# Antibody Fv design against an Actinomycetota N-acetyltransferase domain-containing protein

Target sequence: MLTLRSTYLTGIFLENARTARVEDSNELEKLASKANEEMIQKRGGPTLDLLNPYYGDLPLMFSEAFESEDSEVVVGTIDEVIVGFGIAEIYELQDGAPHASIRSLYVEEEARSVGVGEVMMGALLDWAAERKAMAIDAVALPGDRQTKNFYETHGLVARAITVQRNLH

Starting Fv, numbered sequentially along each chain: VH: EVKLVESGGGLVKPGGSLKLSCAASGFTFDDYQMSWVRQSPEKRLEWVAEVTRRKGVTYYPDTVTGRFTISRDNAKNILYLEMSSLRSEDTAMYYCTRIALMPNYTFAIDYWGQGTLVTVSA VL: DILLTQSPASLSASVGETVTITCRASENIYSNLAWYQQKQGKSPQLLVYNANNLAEGVPSRFSGSGSDTQFSLKINTLQPEDFGTYYCQHDGYKTRTFGGGTKLEIK

Predicted starting complex, target first:
Amino acid sequence: MLTLRSTYLTGIFLENARTARVEDSNELEKLASKANEEMIQKRGGPTLDLLNPYYGDLPLMFSEAFESEDSEVVVGTIDEVIVGFGIAEIYELQDGAPHASIRSLYVEEEARSVGVGEVMMGALLDWAAERKAMAIDAVALPGDRQTKNFYETHGLVARAITVQRNLH
Amino acid sequence: EVKLVESGGGLVKPGGSLKLSCAASGFTFDDYQMSWVRQSPEKRLEWVAEVTRRKGVTYYPDTVTGRFTISRDNAKNILYLEMSSLRSEDTAMYYCTRIALMPNYTFAIDYWGQGTLVTVSA
Amino acid sequence: DILLTQSPASLSASVGETVTITCRASENIYSNLAWYQQKQGKSPQLLVYNANNLAEGVPSRFSGSGSDTQFSLKINTLQPEDFGTYYCQHDGYKTRTFGGGTKLEIK
Repeated sequence: MLTLRSTYLTGIFLENARTARVEDSNELEKLASKANEEMIQKRGGPTLDLLNPYYGDLPLMFSEAFESEDSEVVVGTIDEVIVGFGIAEIYELQDGAPHASIRSLYVEEEARSVGVGEVMMGALLDWAAERKAMAIDAVALPGDRQTKNFYETHGLVARAITVQRNLH
Repeated sequence: EVKLVESGGGLVKPGGSLKLSCAASGFTFDDYQMSWVRQSPEKRLEWVAEVTRRKGVTYYPDTVTGRFTISRDNAKNILYLEMSSLRSEDTAMYYCTRIALMPNYTFAIDYWGQGTLVTVSA
Repeated sequence: DILLTQSPASLSASVGETVTITCRASENIYSNLAWYQQKQGKSPQLLVYNANNLAEGVPSRFSGSGSDTQFSLKINTLQPEDFGTYYCQHDGYKTRTFGGGTKLEIK
């Protein structure tokens, strides 16, 4: 028998996360473009965007992520409609220890505050654990308190702070 | 009902090769990590191979690295274990196992097959 | 690699008794320990995950406890079907390690 809890939903209005498929590429590229537009408006965002090895080439970013054994792309959905995405990668420390890094985690503004970010984060954490990662890290831009608080809720704490000064 | 049915065991001489199969049914196969665990005649359990749900990433202990290869066919719901350069200490019951995700990002084997016996003897 | 040391290696007990089996880890594994039961002639079955959570369908007379390096499986009021071999297992970030087993026999 179903017992309803505060987070339990029956039917088709359930937030979900799943591994992205190649067929999702058009929606992923649209979401990633929106994410970049938001990011470049924040302190540190323009520099972070230009540090991206795939700057200016979202199709390449996703095609290589789909091919790599060390990358995971997830989509977040509401009623099967894609409203967010996340990308994580495995990297190794010099002692061979595997770590995971969240490269992107984005939910459309209109879909925020309904738990899509939580289910995507859970999917990335599940994947990192499956891949034997000893830790997971992410970047939160200064002044982006929502993103910082979101990661802190999942147990991520600051380890380093990047500081910058314009010289011109 | 979850079912894991191993096959392909048998008698083989040292240095020989053998390929085990595991037919899975009763669950969505590609939602689970899969592994092989063997049980020696002395009843010791040893994990010998694991494959991730997607992209075929594999893990092995040092005891079998370079000799054993795990793979999965998600379209047919079959898990494989190819064994080569077999030694007498590889004699064991080989179990196909399903690995389930538990809270706090840990894992446990929640289903075991019946096993298939591999005997390596001159 | 993490070593799991089970004790005792074998144990004799009567129906109705309460027994405790232990598992010691060579380093801190927090609560990442599972217990399996193997009855004679059968494959192992999951009893406990994450040190103290009972798997689906496991009777409440079983309980797991402990953390870090010291873990226990307790069986209250032994039943005839509880005799067999018990294994602890750690699901590590590189390997999956089993203890050597504890054979529980009827006295």

All structures and outcomes here were computed, and none was measured in an experiment.

## Trial 1

VH p.Arg53Val scored above the starting design and became the parent. In CDR-H2, Arg53 had packed against the target's helical Glu130 and formed a salt bridge with it, whereas valine kept only the backbone hydrogen bond. Neighbouring VH Arg54 took over the salt bridge, added a backbone hydrogen bond and packed on target Trp127. One arginine in this loop therefore seemed enough to pair with Glu130.

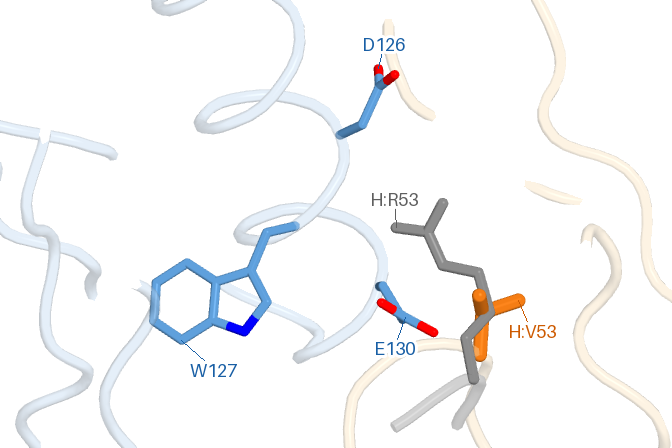
VH p.Arg53Val near target Asp126, Trp127 and Glu130, with the old side chain gray, the new one orange and target residues blue. Dashes in these pictures mark polar contacts in a single prediction; a bond that most other predictions lack is treated as absent in the text.

## Trial 2

VH p.Gln33Asn/p.Tyr59Gln/p.Phe107Val with VL p.Gly92Tyr scored far below the parent. The shorter side chains at VH 33 and 107 hardly reached target Glu130, and Val107 also drew back from Ala129. VH Gln59 lost the tyrosine's hydrogen bond to target Arg131 and its packing on Lys132. VL Tyr92 gained contact with target Met134, which apparently could not offset the looser hold around Glu130.

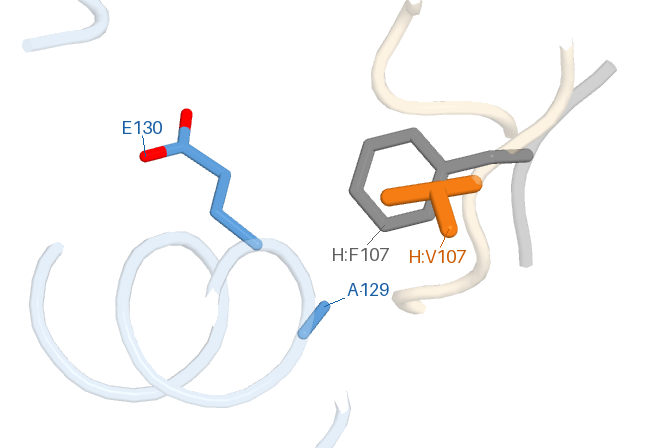
VH p.Phe107Val beside target Ala129 and Glu130.

## Trial 3

VH p.Phe107Leu with VL p.Tyr93Trp came out ahead in the prediction, and both changes were kept. In CDR-L3, tryptophan traded the tyrosine's hydrogen bond to the target Asp95 backbone for packing on that residue, while still covering Gly96, Ala97, Pro98 and Met134. A broad ring plausibly suited this largely nonpolar patch. Leu107, in CDR-H3, only grazed target Ala129 and Glu130, where phenylalanine had packed.

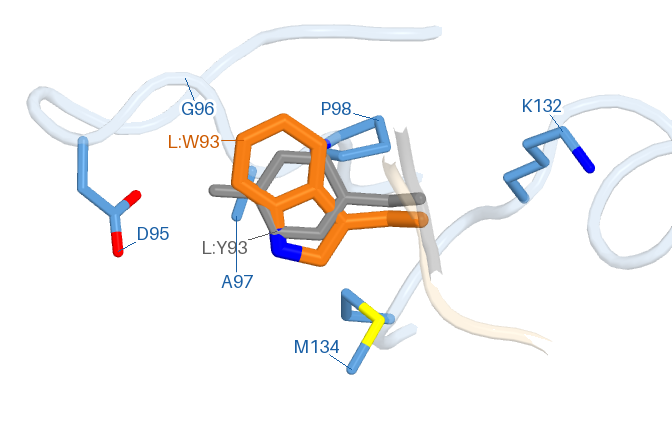
VL p.Tyr93Trp with target Asp95 to Pro98, Lys132 and Met134.

## Trial 4

VH p.Tyr59Gln with VL p.Trp93Val fell far behind the parent in the prediction. Gln59 lost both hydrogen bonds to target Arg131 and most of the contact with Lys132. Val93 reached only Pro98 of the patch that tryptophan had covered. Removing either aromatic ring, or both, could have caused the drop.

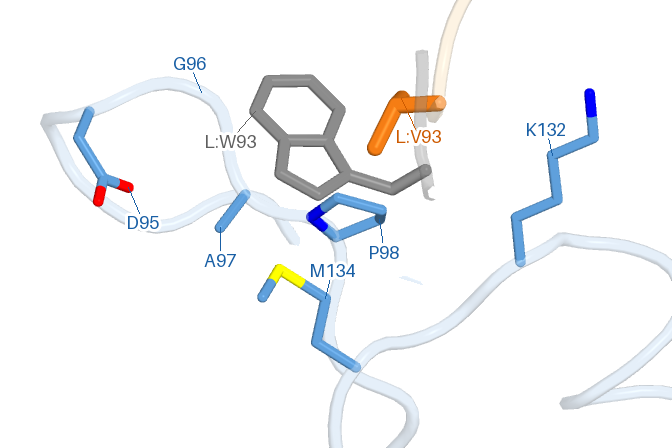
VL p.Trp93Val with target Asp95 to Pro98, Lys132 and Met134.

## Trial 5

On its own, VL p.Trp93Tyr scored below the parent. Tyrosine regained the hydrogen bond to the target Asp95 backbone but gave up packing on that residue. This reversal isolated tryptophan as a benefit in trial 3, and suggested that the larger ring surface was worth more here than the hydrogen bond.

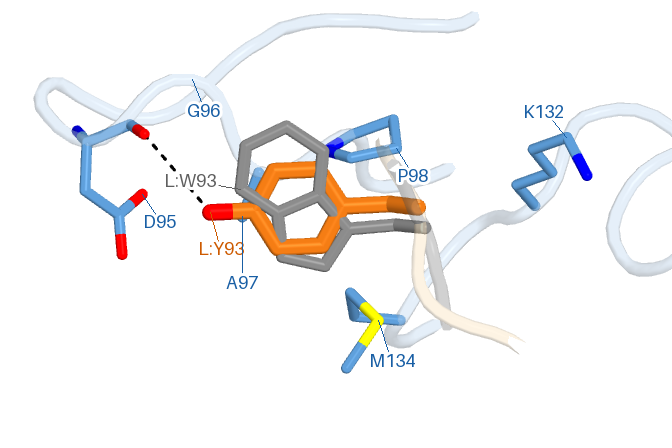
VL p.Trp93Tyr with target Asp95 to Pro98, Lys132 and Met134.

## Trial 6

VH p.Leu101Ile with VL p.Gly92Ser came out ahead in the prediction and gave the next parent. Ile101, in CDR-H3, packed on target Asp126 as leucine had, and Ser92 stayed as marginal to target Lys132 as glycine. VH Leu107 now packed on target Ala129, hinting at a closer fit against the helix, but the contacts did not reveal which change helped.

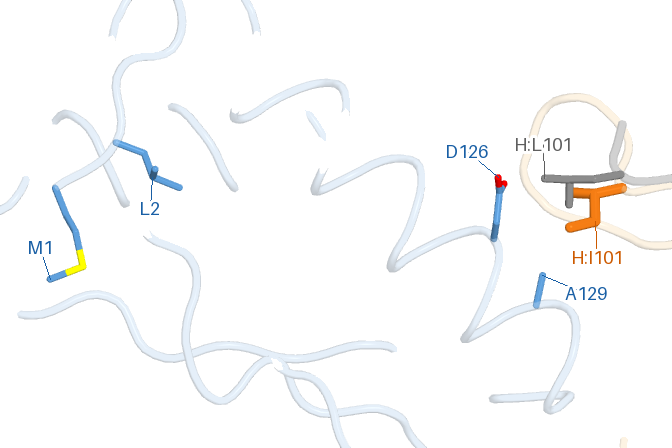
VH p.Leu101Ile near target Asp126 and Ala129.

## Trial 7

VH p.Arg54His with VL p.Trp93Tyr scored about level with the parent and was not kept. Histidine lost the arginine's salt bridges to target Glu72 and Glu130, but retained its packing there and on Trp127, and hydrogen-bonded to Thr19 and Glu130. Tyr93 behaved as in trial 5. Since that change had been costly alone, histidine may have compensated for it.

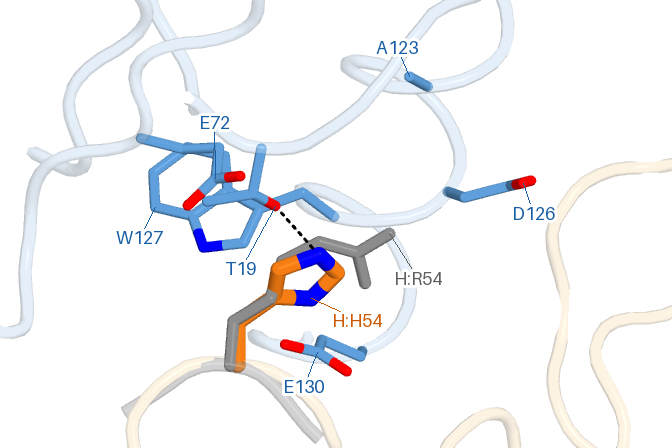
VH p.Arg54His among target Thr19, Glu72, Trp127 and Glu130.

## Trial 8

VH p.Arg54Leu/p.Val57Tyr scored far below the parent. Leucine still packed on target Trp127 and Glu130 but, unlike arginine or histidine, had no polar group to offer the nearby glutamates. Tyr57 kept valine's packing and added a hydrogen bond to the target Glu69 backbone. However, VH Lys55 and Tyr59 lost hydrogen bonds to the backbones of target Ala65 and Arg131, respectively, so the extra bulk may have shifted CDR-H2.

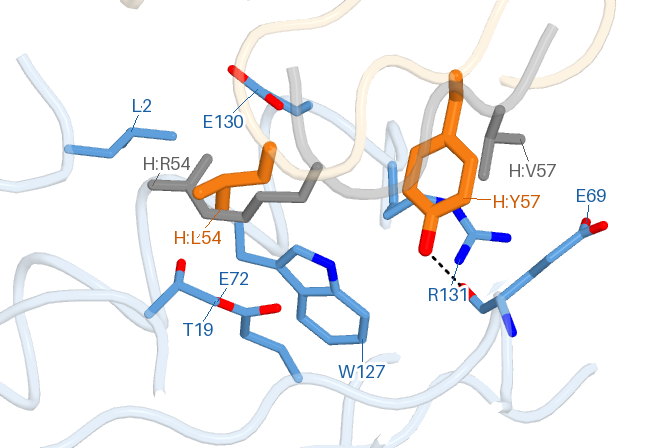
VH p.Arg54Leu/p.Val57Tyr near target Glu69, Glu72, Trp127, Glu130 and Arg131.

## Trial 9

With VH p.Lys55Val/p.Val57Ile/p.Tyr59Ile/p.Tyr105Ser, the design came out far behind in the prediction. It could not be placed reliably on the target, so its contacts were unknown. In the parent, Lys55 had hydrogen-bonded to the backbones of target Ala65, Ser68 and Ser71, which valine's side chain cannot do. The changes also removed the Tyr59 hydroxyl and the Tyr105 ring, which had rested on target Leu125 and Asp126.

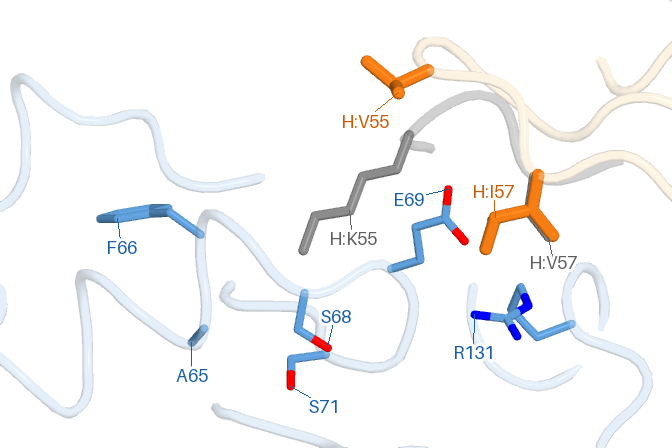
VH p.Lys55Val/p.Val57Ile laid onto the parent's pose, near target Ala65, Ser68, Glu69, Ser71 and Arg131.

## Trial 10

VH p.Val53Thr/p.Val57Lys/p.Tyr105Met with VL p.Trp93Ile scored far below the parent. No dependable binding arrangement emerged. Lysine would have put a positive charge where Val57 had packed on target Glu69 and Arg131, and isoleucine offered less surface than Trp93 for the patch around target Pro98. No single change could be blamed.

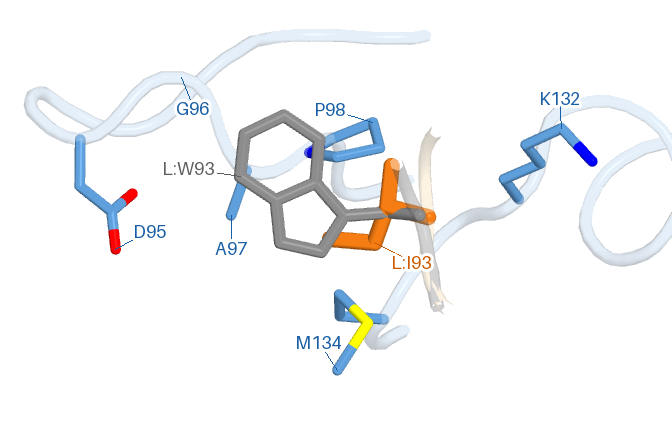
VL p.Trp93Ile laid onto the parent's pose, with target Asp95 to Pro98, Lys132 and Met134.

## Trial 11

VH p.Gln33Tyr/p.Glu50Tyr with VL p.Trp93Asn/p.Arg96Glu ended far behind in the prediction. Its position on the target was too uncertain to assign contacts. Glu96 replaced a like charge near target Lys132 with an opposite one, but Tyr50 removed the existing salt bridge to that lysine. Losing the Trp93 ring and adding bulk at VH 33, beside target Glu130, may also have hurt.

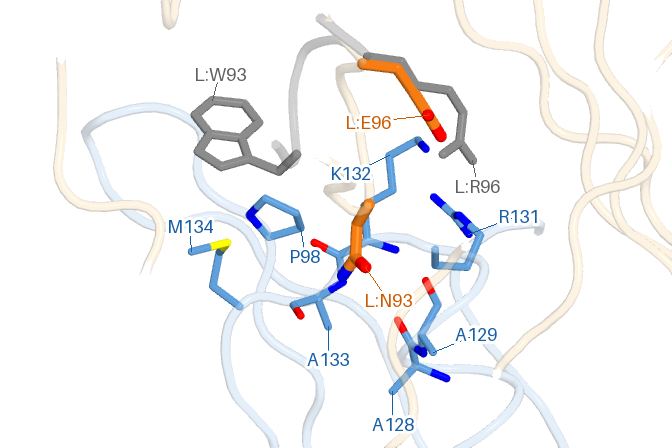
VL p.Trp93Asn/p.Arg96Glu laid onto the parent's pose, near target Pro98, Lys132 and Met134.

## Trial 12

VH p.Gln33Ala with VL p.Arg96Trp scored much the same as the parent, which was retained. Alanine, in CDR-H1, gave up most of the packing on target Glu130. Tryptophan removed the positive charge near target Lys132 while scarcely contacting it, and VL Tyr30 gained packing on target Met134. These effects may have cancelled, or each may have been small.

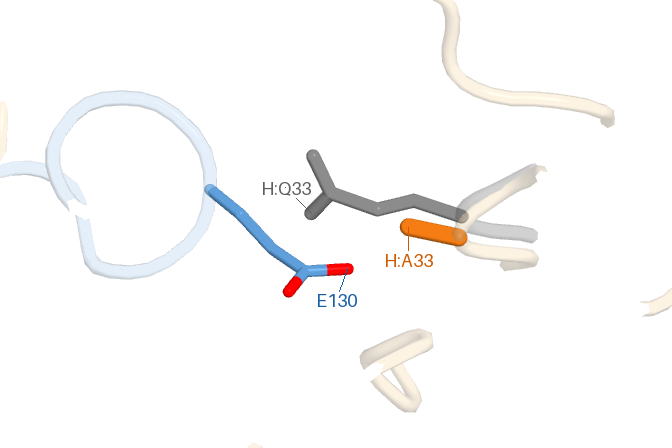
VH p.Gln33Ala beside target Glu130.

## Trial 13

VH p.Glu50Asp/p.Tyr105Leu left the prediction essentially unchanged and was not carried forward. Aspartate preserved the salt bridge to target Lys132, suggesting that charge mattered more than length. Leu105 kept contact with target Leu125 but not Asp126, so an aromatic ring seemed dispensable there.

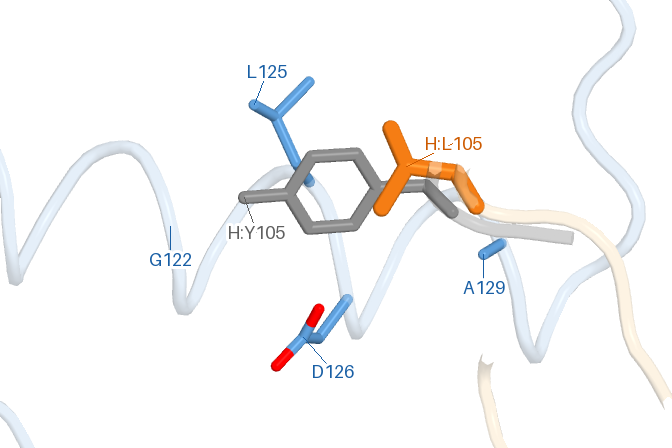
VH p.Tyr105Leu near target Gly122, Leu125, Asp126 and Ala129.

## Trial 14

VH p.Gln33Leu/p.Val53Arg with VL p.Asp91Val/p.Arg96Trp scored above the parent and replaced it. Leu33 packed on target Glu130 as glutamine had. The restored Arg53 regained its packing and salt bridge there, while VH Arg54 withdrew from target Glu72 and Trp127. Trp96 again removed the like charge near target Lys132, and VL Tyr30 again reached Met134. Neither residue at VL 91 made steady target contact.

No change could be credited alone. Together with trial 1, the result suggested that the value of Arg53 depended on its surroundings.

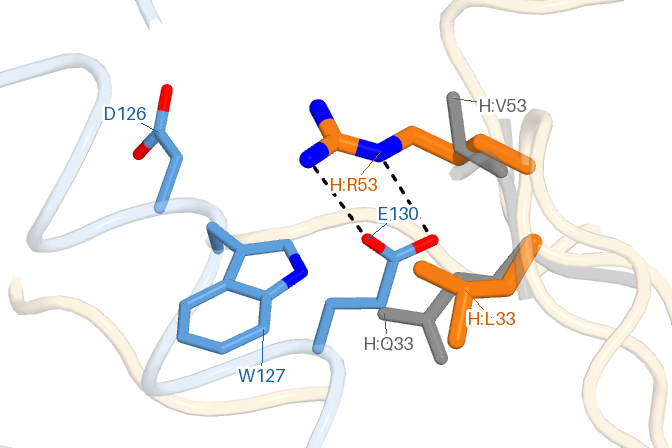
VH p.Gln33Leu/p.Val53Arg near target Asp126, Trp127 and Glu130.

## Trial 15

VH p.Tyr105Pro roughly tied with the parent, so tyrosine stayed. Proline kept the packing on target Leu125 and Asp126 and added Ala129, while VH Leu107 reached target Glu130 and VL Trp93 reached Lys132. The extra contacts brought no clear gain, but a compact nonpolar ring appeared adequate against this helix.

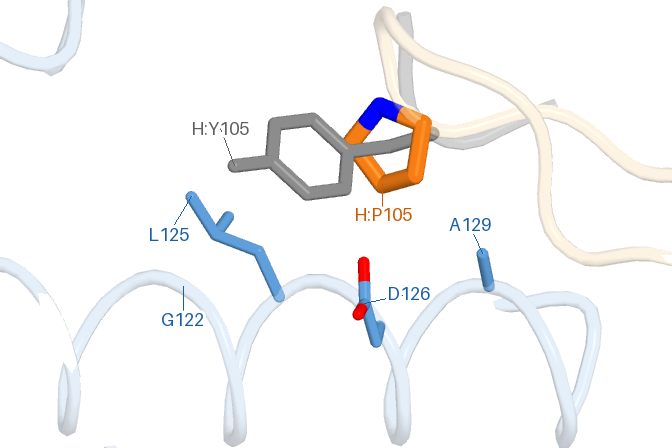
VH p.Tyr105Pro near target Gly122, Leu125, Asp126 and Ala129.

## Final design

The best design came from trial 14 and scored far above the start, with a confidently predicted interface. It carried VH p.Gln33Leu/p.Leu101Ile/p.Phe107Leu and VL p.Asp91Val/p.Gly92Ser/p.Tyr93Trp/p.Arg96Trp.

Final sequence: VH: EVKLVESGGGLVKPGGSLKLSCAASGFTFDDYLMSWVRQSPEKRLEWVAEVTRRKGVTYYPDTVTGRFTISRDNAKNILYLEMSSLRSEDTAMYYCTRIAIMPNYTLAIDYWGQGTLVTVSA VL: DILLTQSPASLSASVGETVTITCRASENIYSNLAWYQQKQGKSPQLLVYNANNLAEGVPSRFSGSGSDTQFSLKINTLQPEDFGTYYCQHVSWKTWTFGGGTKLEIK

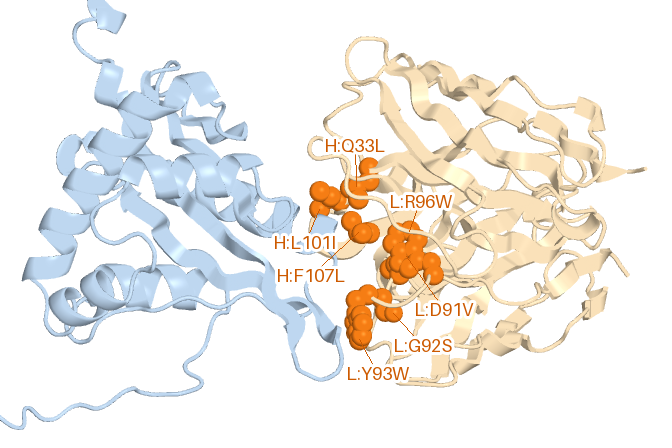
The whole final complex, with the target pale blue, the Fv pale orange and side chains that differ from the start as orange spheres.

## What the predictions favored

The interface centred on the target helix bearing Leu125 to Arg131. At Glu130, the predictions favored an arginine at VH 53 or 54, although histidine at 54 was tolerated, with packing from VH Leu33 and Thr52. Largely nonpolar side chains at VH 101, 105 and 107 covered the adjacent helix surface, and position 105 accepted tyrosine, leucine or proline. Target Lys132 paired with either acidic residue at VH 50, and the best design had no opposing arginine at VL 96.

The patch formed by target Gly96 to Pro98 and Met134 favored a large aromatic at VL 93, with tryptophan ahead of tyrosine. In CDR-H2, the favored designs kept Lys55 for hydrogen bonds to the target backbone, a small Val57 against target Glu69 and Arg131, and Tyr59 for Arg131 and Lys132. Every variant that replaced one of these three, or put a nonaromatic residue at VL 93, scored far lower. Those substitutions looked best avoided, although each was tested only alongside other changes.